# Mutating an antibody Fv against the protease Prp

The target is the ribosomal processing cysteine protease Prp from Enterococcaceae.

Target sequence: MIKAEFFRKEADRIVSFEMSGHADFAESGSDIVCAAASVLAMNVVNSIEELAGYQPIVDIDDGYLFVEILSDLSDKQIEITDILMNSLYIGLRDIEKEYNIYIRVK

Starting Fv, numbered sequentially along each chain: VH: QVQLVQSGAEVKKPGASVKVSCKGSGYKNDSLVIHWVRQAPGQRLEWIGEITVYEEITRYNQKFKGRVTLTVDISASTAYMELSSLRSEDTAVYYCARLERKHGVLDIWGQGTLVTVSS VL: DVVMTQSPLSLPVTPGEPASISCRSSQSVLDDWGDTYLNWYLQKPGQSPQLLIYGISNRFSGVPDRFSGSGSGTDFTLKISRVEAEDVGVYYCMQRLDGLWTFGQGTKVEIK

The two are predicted to dock like this:
């Protein structure tokens, strides 16, 4: 099962997220869920760099990803990053609605 | 190699404050949460609290709430623990430790700082 | 707060013999994900604590396979299959449910 957890500050702004676990590749549908979650998460990391203009803090290992915003962001960077983080949350929640035995989002 | 190096031993009187420093090599790029733990002579390890380096979010053991303050100076790669209104029961070795996020464990510990509170 | 209770508090052992340390929590330490963050630390004489076991039974990197952890619910055990002289020190169990960290009293392992 994939675990996705979002961490928030005041005004419900997402400041970091953590994703861990592997879906069992022997089960039907688990490979698809793992690939979709990984692509969405990596797309957010890449999009922050390309669209908000900074490298977020990334801790990555086998079956593990943690991403956190920087502390010294401009108002524009904060706005873009928050949109991207919420887009990830929405996408992962949509996957969870259909595949909740393979992924859980908090 | 990641290391946490703490400030030297301190001797304080009851009612005073102490500020212990914890210098790391990677606060701006890899160490995201610092925990503080103490050990009074012959006693168990006791968790004091934690601070996230970039968000500076703190969580404290309720036993110390109101007396402990955790801070970070990112540019100096240094975390601080300040404990006020010291009592003789606060005599202990104070440790800082890094959270290894993947497993949720304290994998790198400072060398400890002895704080002695005596009248 | 979750109270962690270890037994025995003192454990003299002969080198080459097994050792077993019990840890009991005052309540379940199962988190909202269905995981149990029950960890074991060793503090050798004059040293800072070092991690041995995380998540009940997983050996941390570099920890010899003579160390094993087990348990469920509120009852947990650390075993050393064959005690060596370098294993002396104080062993602590620890839990972190809801981000509130508590340690057991410690078990002092010493060579008899």
């Amino acid at each position: 099962m994939i675990k996705a957890e979002f961490f928030r500050k005041e005004a419900d702004r997402i400041v970091s997220f953590e994703m861990s676990g592997h879906a069992d590749f022997a089960e039907s549908g688990s490979d698809i869920v793992c690939a979709a979650a990984s692509v969405l998460a990596m797309n957010v990391v890449n999009s922050i760099e390309e669209l908000a203009g900074y490298q977020p803090i990334v801790d990555i290992d086998d079956g593990y990803l943690f991403v956190e915003i920087l502390s010294d962001l401009s108002d524009k960077q904060i706005e873009i990053t928050d949109i991207l983080m919420n887009s990830l949350y929405i996408g992962l929640r949509d996957i969870e609605k259909e595949y909740n035995i393979y992924i859980r989002v908090k | 190699q990641v290391q946490l190096v703490q400030s030297g031993a301190e001797v304080k009187k009851p009612g005073a404050s102490v500020k212990v420093s914890c210098k790391g090599s990677g606060y701006k790029n890899d160490s995201l949460v610092i925990h503080w733990v103490r050990q009074a002579p012959g006693q168990r390890l006791e968790w004091i609290g934690e601070i996230t380096v970039y968000e500076e979010i703190t969580r404290y053991n309720q036993k110390f709430k109101g007396r402990v303050t955790l801070t970070v100076d990112i540019s100096a790669s240094t975390a601080y623990m300040e404990l006020s209104s010291l009592r003789s029961e606060d005599t202990a070795v104070y440790y800082c430790a890094r959270l290894e996020r993947k497993h949720g464990v304290l994998d790198i510990w400072g060398q400890g700082t002895l704080v002695t509170v005596s009248s | 707060d979750v109270v962690m209770t270890q037994s025995p508090l003192s454990l003299p052992v002969t080198p080459g013999e097994p050792a077993s340390i019990s840890c009991r929590s005052s309540q379940s330490v199962l988190d909202d994900w269905g995981d149990t963050y029950l960890n074991w630390y060793l503090q050798k004489p004059g040293q800072s604590p070092q991690l041995l076991i995380y998540g009940i039974s997983n050996r941390f990197s570099g920890v010899p396979d003579r160390f094993s952890g087990s348990g469920s619910g509120t009852d947990f055990t650390l075993k050393i299959s064959r005690v060596e002289a370098e294993d002396v020190g104080v062993y602590y169990c620890m839990q972190r449910l809801d981000g509130l960290w508590t340690f057991g009293q410690g078990t002092k392992v010493e060579i008899k």

All structures and binding effects described here come from computation, and only experiments could confirm them.

## 1. VH R101K

VH R101 rests against target F66 in the starting design, our first reference. What happens with R to K at position 101?

Predicted binding is far weaker, and no reliable pose emerges. Lysine keeps the positive charge, so arginine's reach or flat guanidinium group probably matters.

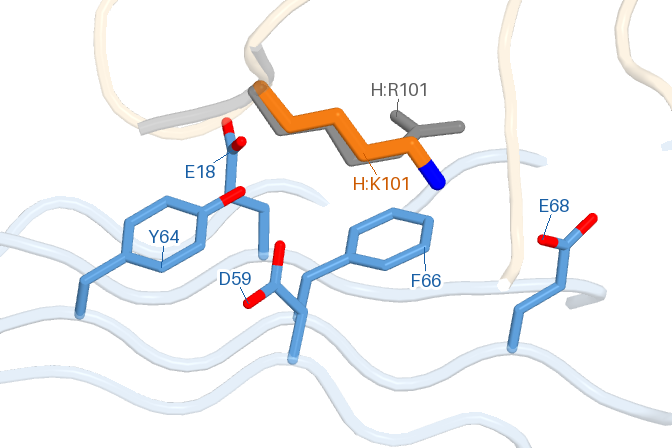
VH R101K is laid onto the reference pose near target F66 and E68, with the old side chain gray, the new one orange and target residues blue. Here and below, any dashes link polar atoms that lie close in one sampled model; the description keeps to bonds found in a majority of the models.

## 2. VL D32S

VL D32 makes a salt bridge and a backbone hydrogen bond to target K106. How does D to S at position 32 fare?

The mutation is predicted to be neutral and is not kept. Serine retains the backbone bond and replaces the salt bridge with a hydrogen bond, apparently an even trade. Elsewhere, VL W33 gains a hydrogen bond to target E5, while VH K102 loses its packing against target D61.

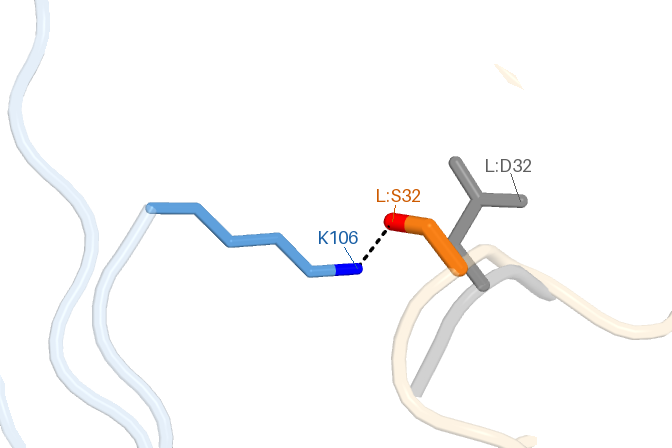
VL D32S is shown beside target K106.

## 3. VH R101L

Returning to the VH arginine that lies against target F66, what does R to L at position 101 do?

This design underperforms in silico by a wide margin and cannot be placed reliably on the target. A hydrophobic side chain alone seems insufficient, even beside an aromatic ring.

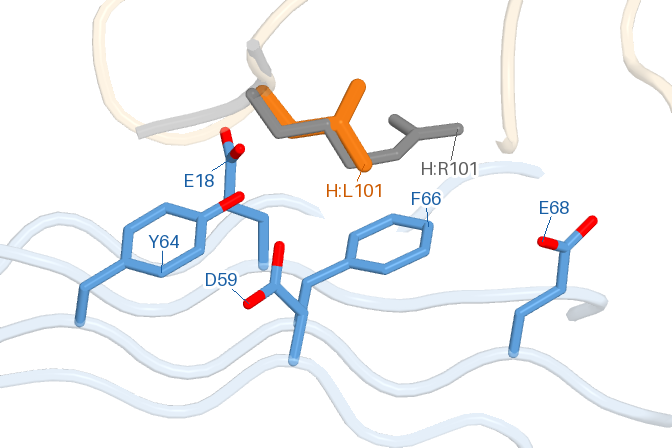
VH R101L is overlaid on the reference pose near target Y64, F66 and E68.

## 4. VH E55I

VH E55 touches target V15, makes a backbone hydrogen bond to target K9 and lies near target E68. What follows from E to I at position 55?

Predicted affinity increases, and this design becomes the reference. Isoleucine keeps the K9 and V15 contacts and now packs against E68. The gain likely comes from replacing repulsion between negative charges with close packing.

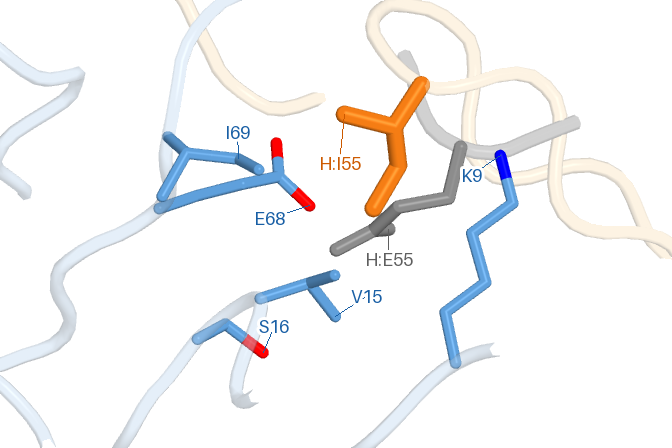
VH E55I appears with target K9, V15 and E68.

## 5. VH I55K

With VH I55 now lying against target V15 and E68, what about I to K at position 55?

The mutation is computed to be strongly unfavorable, so isoleucine stays. Lysine might be expected to pair with E68, but there is no dependable pose to support that. Perhaps this partly hydrophobic site accommodates either charge poorly.

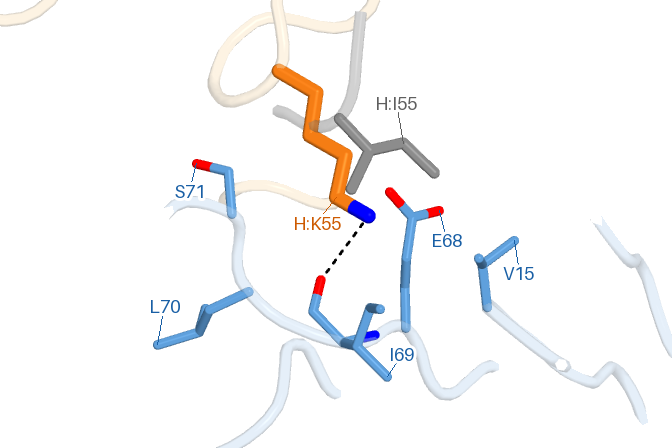
VH I55K is drawn with target V15, E68 and I69.

## 6. VH Y54N

In the reference, VH Y54 lies across target I57, L70 and S71. What is the effect of Y to N at position 54?

The design outperforms the reference in silico and replaces it. Asparagine still touches target I57, and it hydrogen-bonds to target E68 and the backbone of target I69. A compact amide seems to suit these polar groups better than a broad ring does.

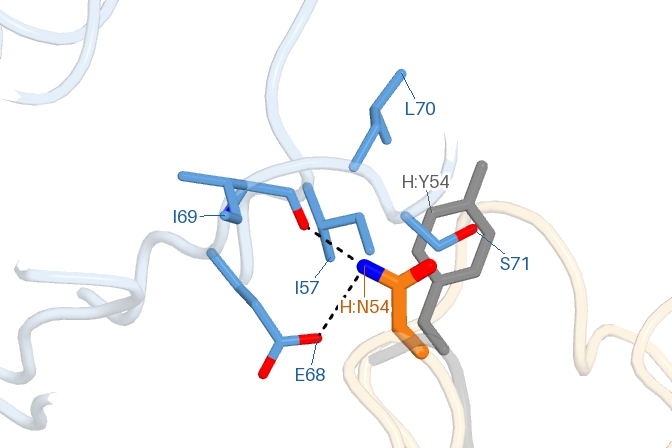
VH Y54N is shown among target I57, E68, I69, L70 and S71.

## 7. VL W33D

VL W33 packs against target K3, A4, E5, R104 and K106. How does this largely basic patch respond to W to D at position 33?

Predicted affinity decreases, and tryptophan stays. Aspartate touches K3 and forms salt bridges with R104 and K106, while VL D32 loses its own bridge to K106. The new charge pairs apparently cannot replace the ring's broad coverage.

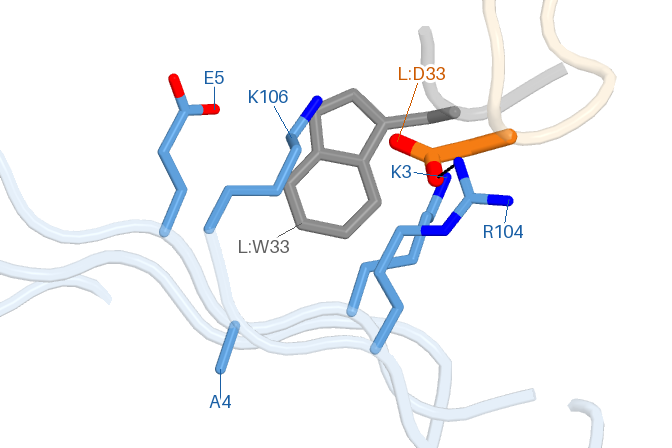
VL W33D appears with target K3, E5, R104 and K106.

## 8. VL D35W

VL D35 forms a salt bridge with target K3. What comes of D to W at position 35?

The mutation is predicted to be deleterious and is dropped. Tryptophan makes no lasting contact with the target. The cost could lie in the lost salt bridge, the added bulk or both.

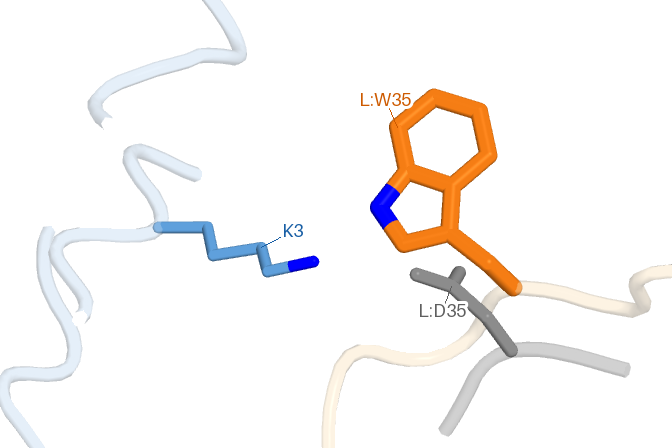
VL D35W is drawn with target K3.

## 9. VH N29M

VH N29 only grazes target I57 and L70. What does N to M at position 29 bring?

Predicted binding is about the same, so the reference stands. Methionine finds no consistent partner, suggesting a peripheral position. Elsewhere, VH R101 gains packing against target Y64 but loses a salt bridge to target E68 present in the reference, and VH S31 no longer packs against target F66.

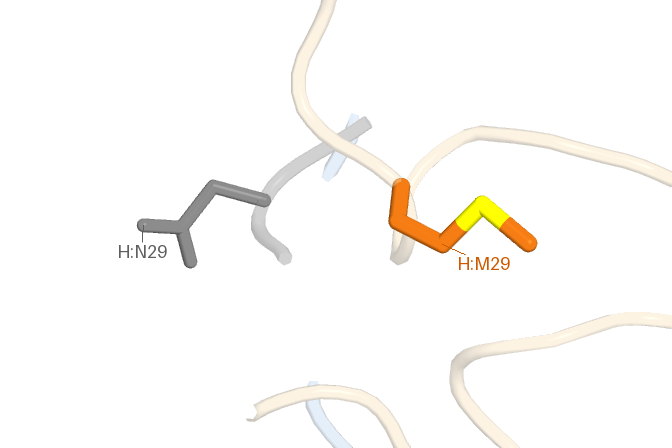
VH N29M is shown with the earlier binder laid onto the new pose and no target residue near enough to draw.

## 10. VH G104K

VH G104 has no persistent contact with the target. How does G to K at position 104 turn out?

Predicted binding is stronger, and the mutation joins VH I55 and N54 in the reference. Lysine reaches target E18 and forms a salt bridge, the likely source of the gain. VH N54 loses its hydrogen bond to target E68, which suggests that this bond is dispensable.

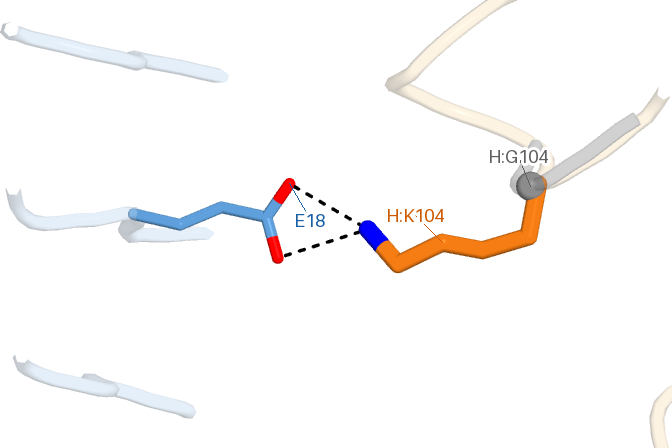
VH G104K appears beside target E18.

## 11. VL W33D

VL W33 still covers target K3, A4, E5, R104 and K106. What does W to D at position 33 do in the updated reference?

It is again computed to be unfavorable. Aspartate bridges to R104 and K106, touches K3 and adds a backbone hydrogen bond to it, while VH N54 regains its bond to target E68. Seeing the loss in both backgrounds strengthens the inference that this patch prefers a large ring.

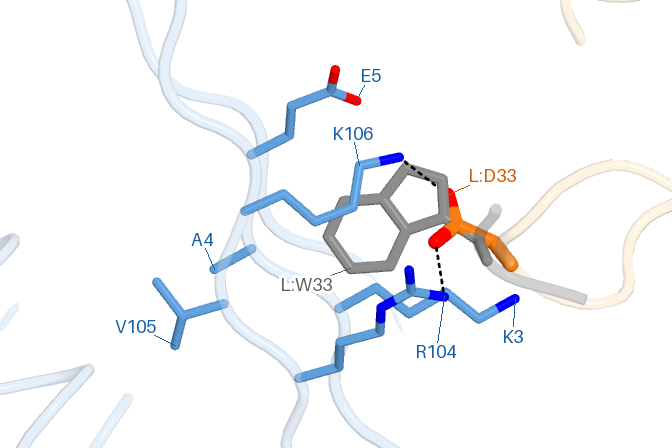
VL W33D is shown among target K3, A4, R104 and K106.

## 12. VH I55Y

VH I55 packs against target V15 and E68, with a backbone hydrogen bond to target K9. Where does I to Y at position 55 lead?

Predicted affinity is essentially unchanged, and isoleucine is retained. Tyrosine keeps those contacts, adds packing against target K9 and S71, and hydrogen-bonds to the backbone of target I69 and L70. Next door, VH N54 regains its bond to E68 but loses its contacts with target I57 and I69. The neighbors may be competing for the same surface.

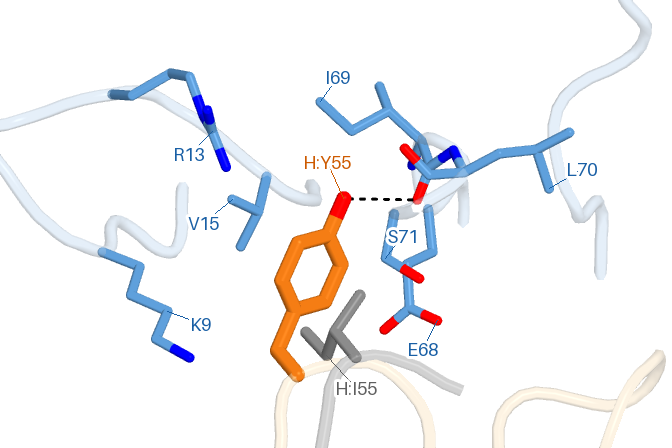
VH I55Y is drawn with target K9, V15, E68, I69 and L70.

## 13. VH I57E

VH I57 leans on target K9. What results from I to E at position 57?

The design performs on a par with the reference in silico and is set aside. Glutamate only brushes K9 and forms no salt bridge. Placing opposite charges near each other does not ensure that they pair.

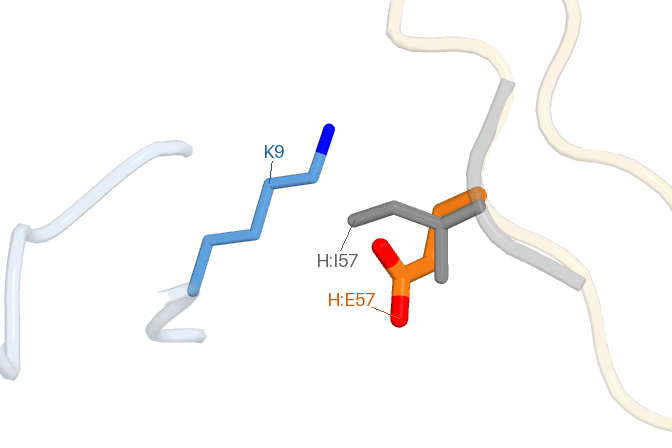
VH I57E appears next to target K9.

## 14. VL D32Q

In the current reference, VL D32 holds target K106 through a backbone hydrogen bond alone. How does D to Q at position 32 compare?

The mutation is predicted to be neutral, so aspartate remains. Glutamine gives up the bond and packs against K106, which suggests that either way of meeting this lysine serves about equally well.

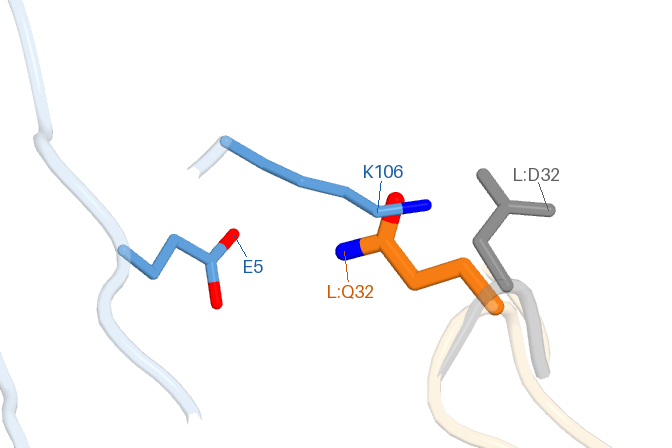
VL D32Q is shown with target E5 and K106.

## 15. VL D32W

Starting from the same backbone bond between VL D32 and target K106, what about D to W at position 32?

Predicted binding holds level, and the reference is unchanged. Tryptophan lies against target R104 and K106, and VH N54 recovers its hydrogen bond to target E68. With serine, glutamine and tryptophan all tolerated, this position seems to demand no particular size or charge.

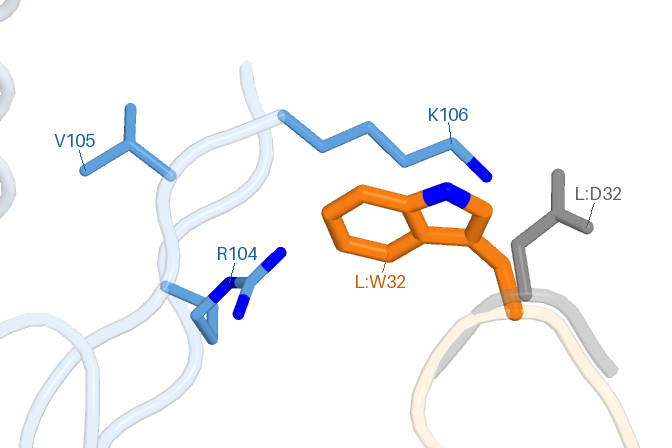
VL D32W is drawn beside target R104, V105 and K106.

## 16. VL D35L

VL D35 still pairs with target K3. What happens with D to L at position 35?

Predicted affinity stays about the same, and the mutation is not adopted. Leucine has no stable target contact, so the salt bridge appears expendable. Tryptophan's cost in design 8 may therefore reflect its bulk, although the reference has changed since then.

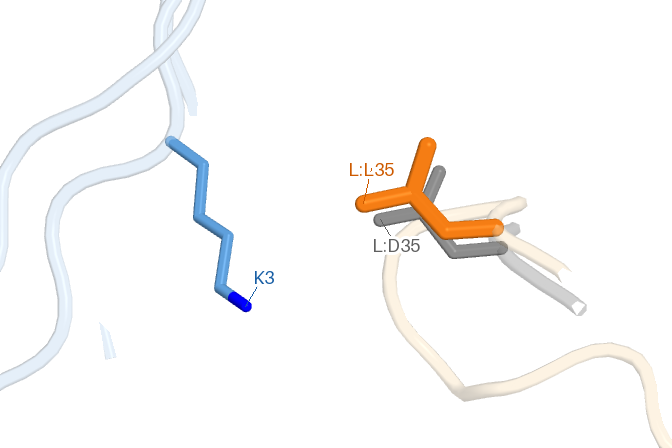
VL D35L appears with target K3.

## 17. VH I57M

VH I57 sits against target K9. What is the effect of I to M at position 57?

The mutation is computed to be neutral, and isoleucine stays. Methionine makes only glancing contact with target R8, K9 and V15. As with glutamate, looser packing carries no evident cost, so this position probably contributes little.

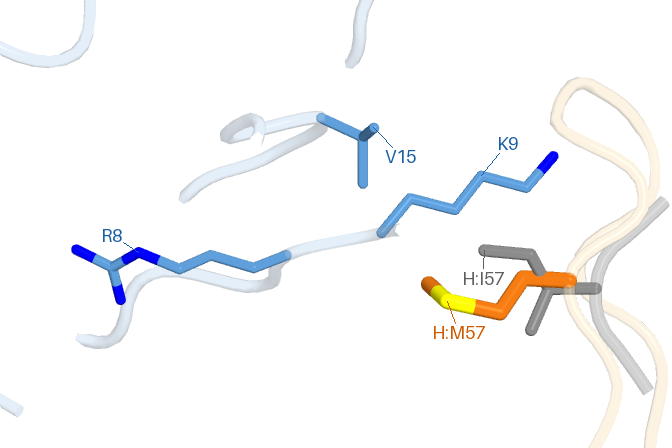
VH I57M is shown near target R8, K9 and V15.

## 18. VH R101Y

VH R101 now both packs against target F66 and forms a salt bridge with target E68. How does R to Y at position 101 fare?

Predicted binding is weaker, so arginine is kept. Tyrosine preserves the F66 contact but not the salt bridge, and VH K102 loses its hydrogen bond to the backbone of target D62. Taken with lysine and leucine, this suggests that the site needs arginine's combination of reach, flat surface and charge.

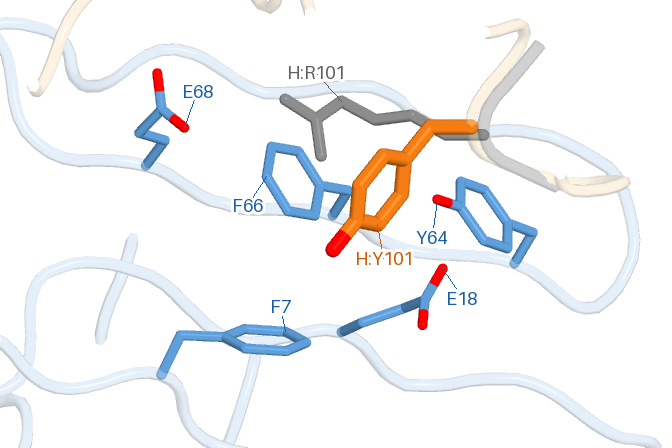
VH R101Y is drawn with target Y64, F66 and E68.

## The resulting design and what Prp wants

Design 10 is the best overall. It carries VH Y54N, E55I and G104K, its interface is modelled with confidence, and its predicted binding is far stronger than that of the start.

Final sequences: VH: QVQLVQSGAEVKKPGASVKVSCKGSGYKNDSLVIHWVRQAPGQRLEWIGEITVNIEITRYNQKFKGRVTLTVDISASTAYMELSSLRSEDTAVYYCARLERKHKVLDIWGQGTLVTVSS VL: DVVMTQSPLSLPVTPGEPASISCRSSQSVLDDWGDTYLNWYLQKPGQSPQLLIYGISNRFSGVPDRFSGSGSGTDFTLKISRVEAEDVGVYYCMQRLDGLWTFGQGTKVEIK

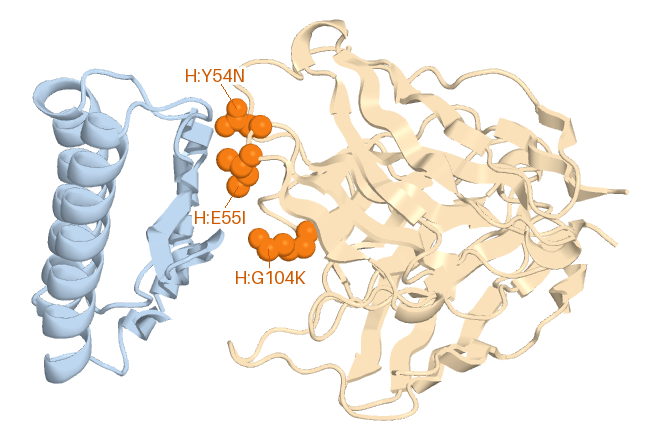
The final complex shows the target in pale blue and the binder in pale orange, with side chains that differ from the start as orange spheres.

The predictions favor an interface anchored by arginine at VH 101, against target F66 and E68, and tryptophan at VL 33, spread over target K3, A4, E5, R104 and K106. They also favor an uncharged packing residue, isoleucine or tyrosine, at VH 55, a compact amide at VH 54 to meet the backbone of target I69, and lysine at VH 104 to reach target E18. In the model, VH K102 engages target D61, D62 and Y64, and VH S31 touches target F66, but neither is tested by mutation.

VH 29, VH 57 and VL 32 tolerate the replacements tried without a predicted gain, and VL 35 accepts leucine as well as aspartate. The predictions argue against lysine, leucine or tyrosine at VH 101, glutamate or lysine at VH 55, aspartate at VL 33 and tryptophan at VL 35. On this charged surface, they favor adding a salt bridge from an unused position over trading close packing for a complementary charge.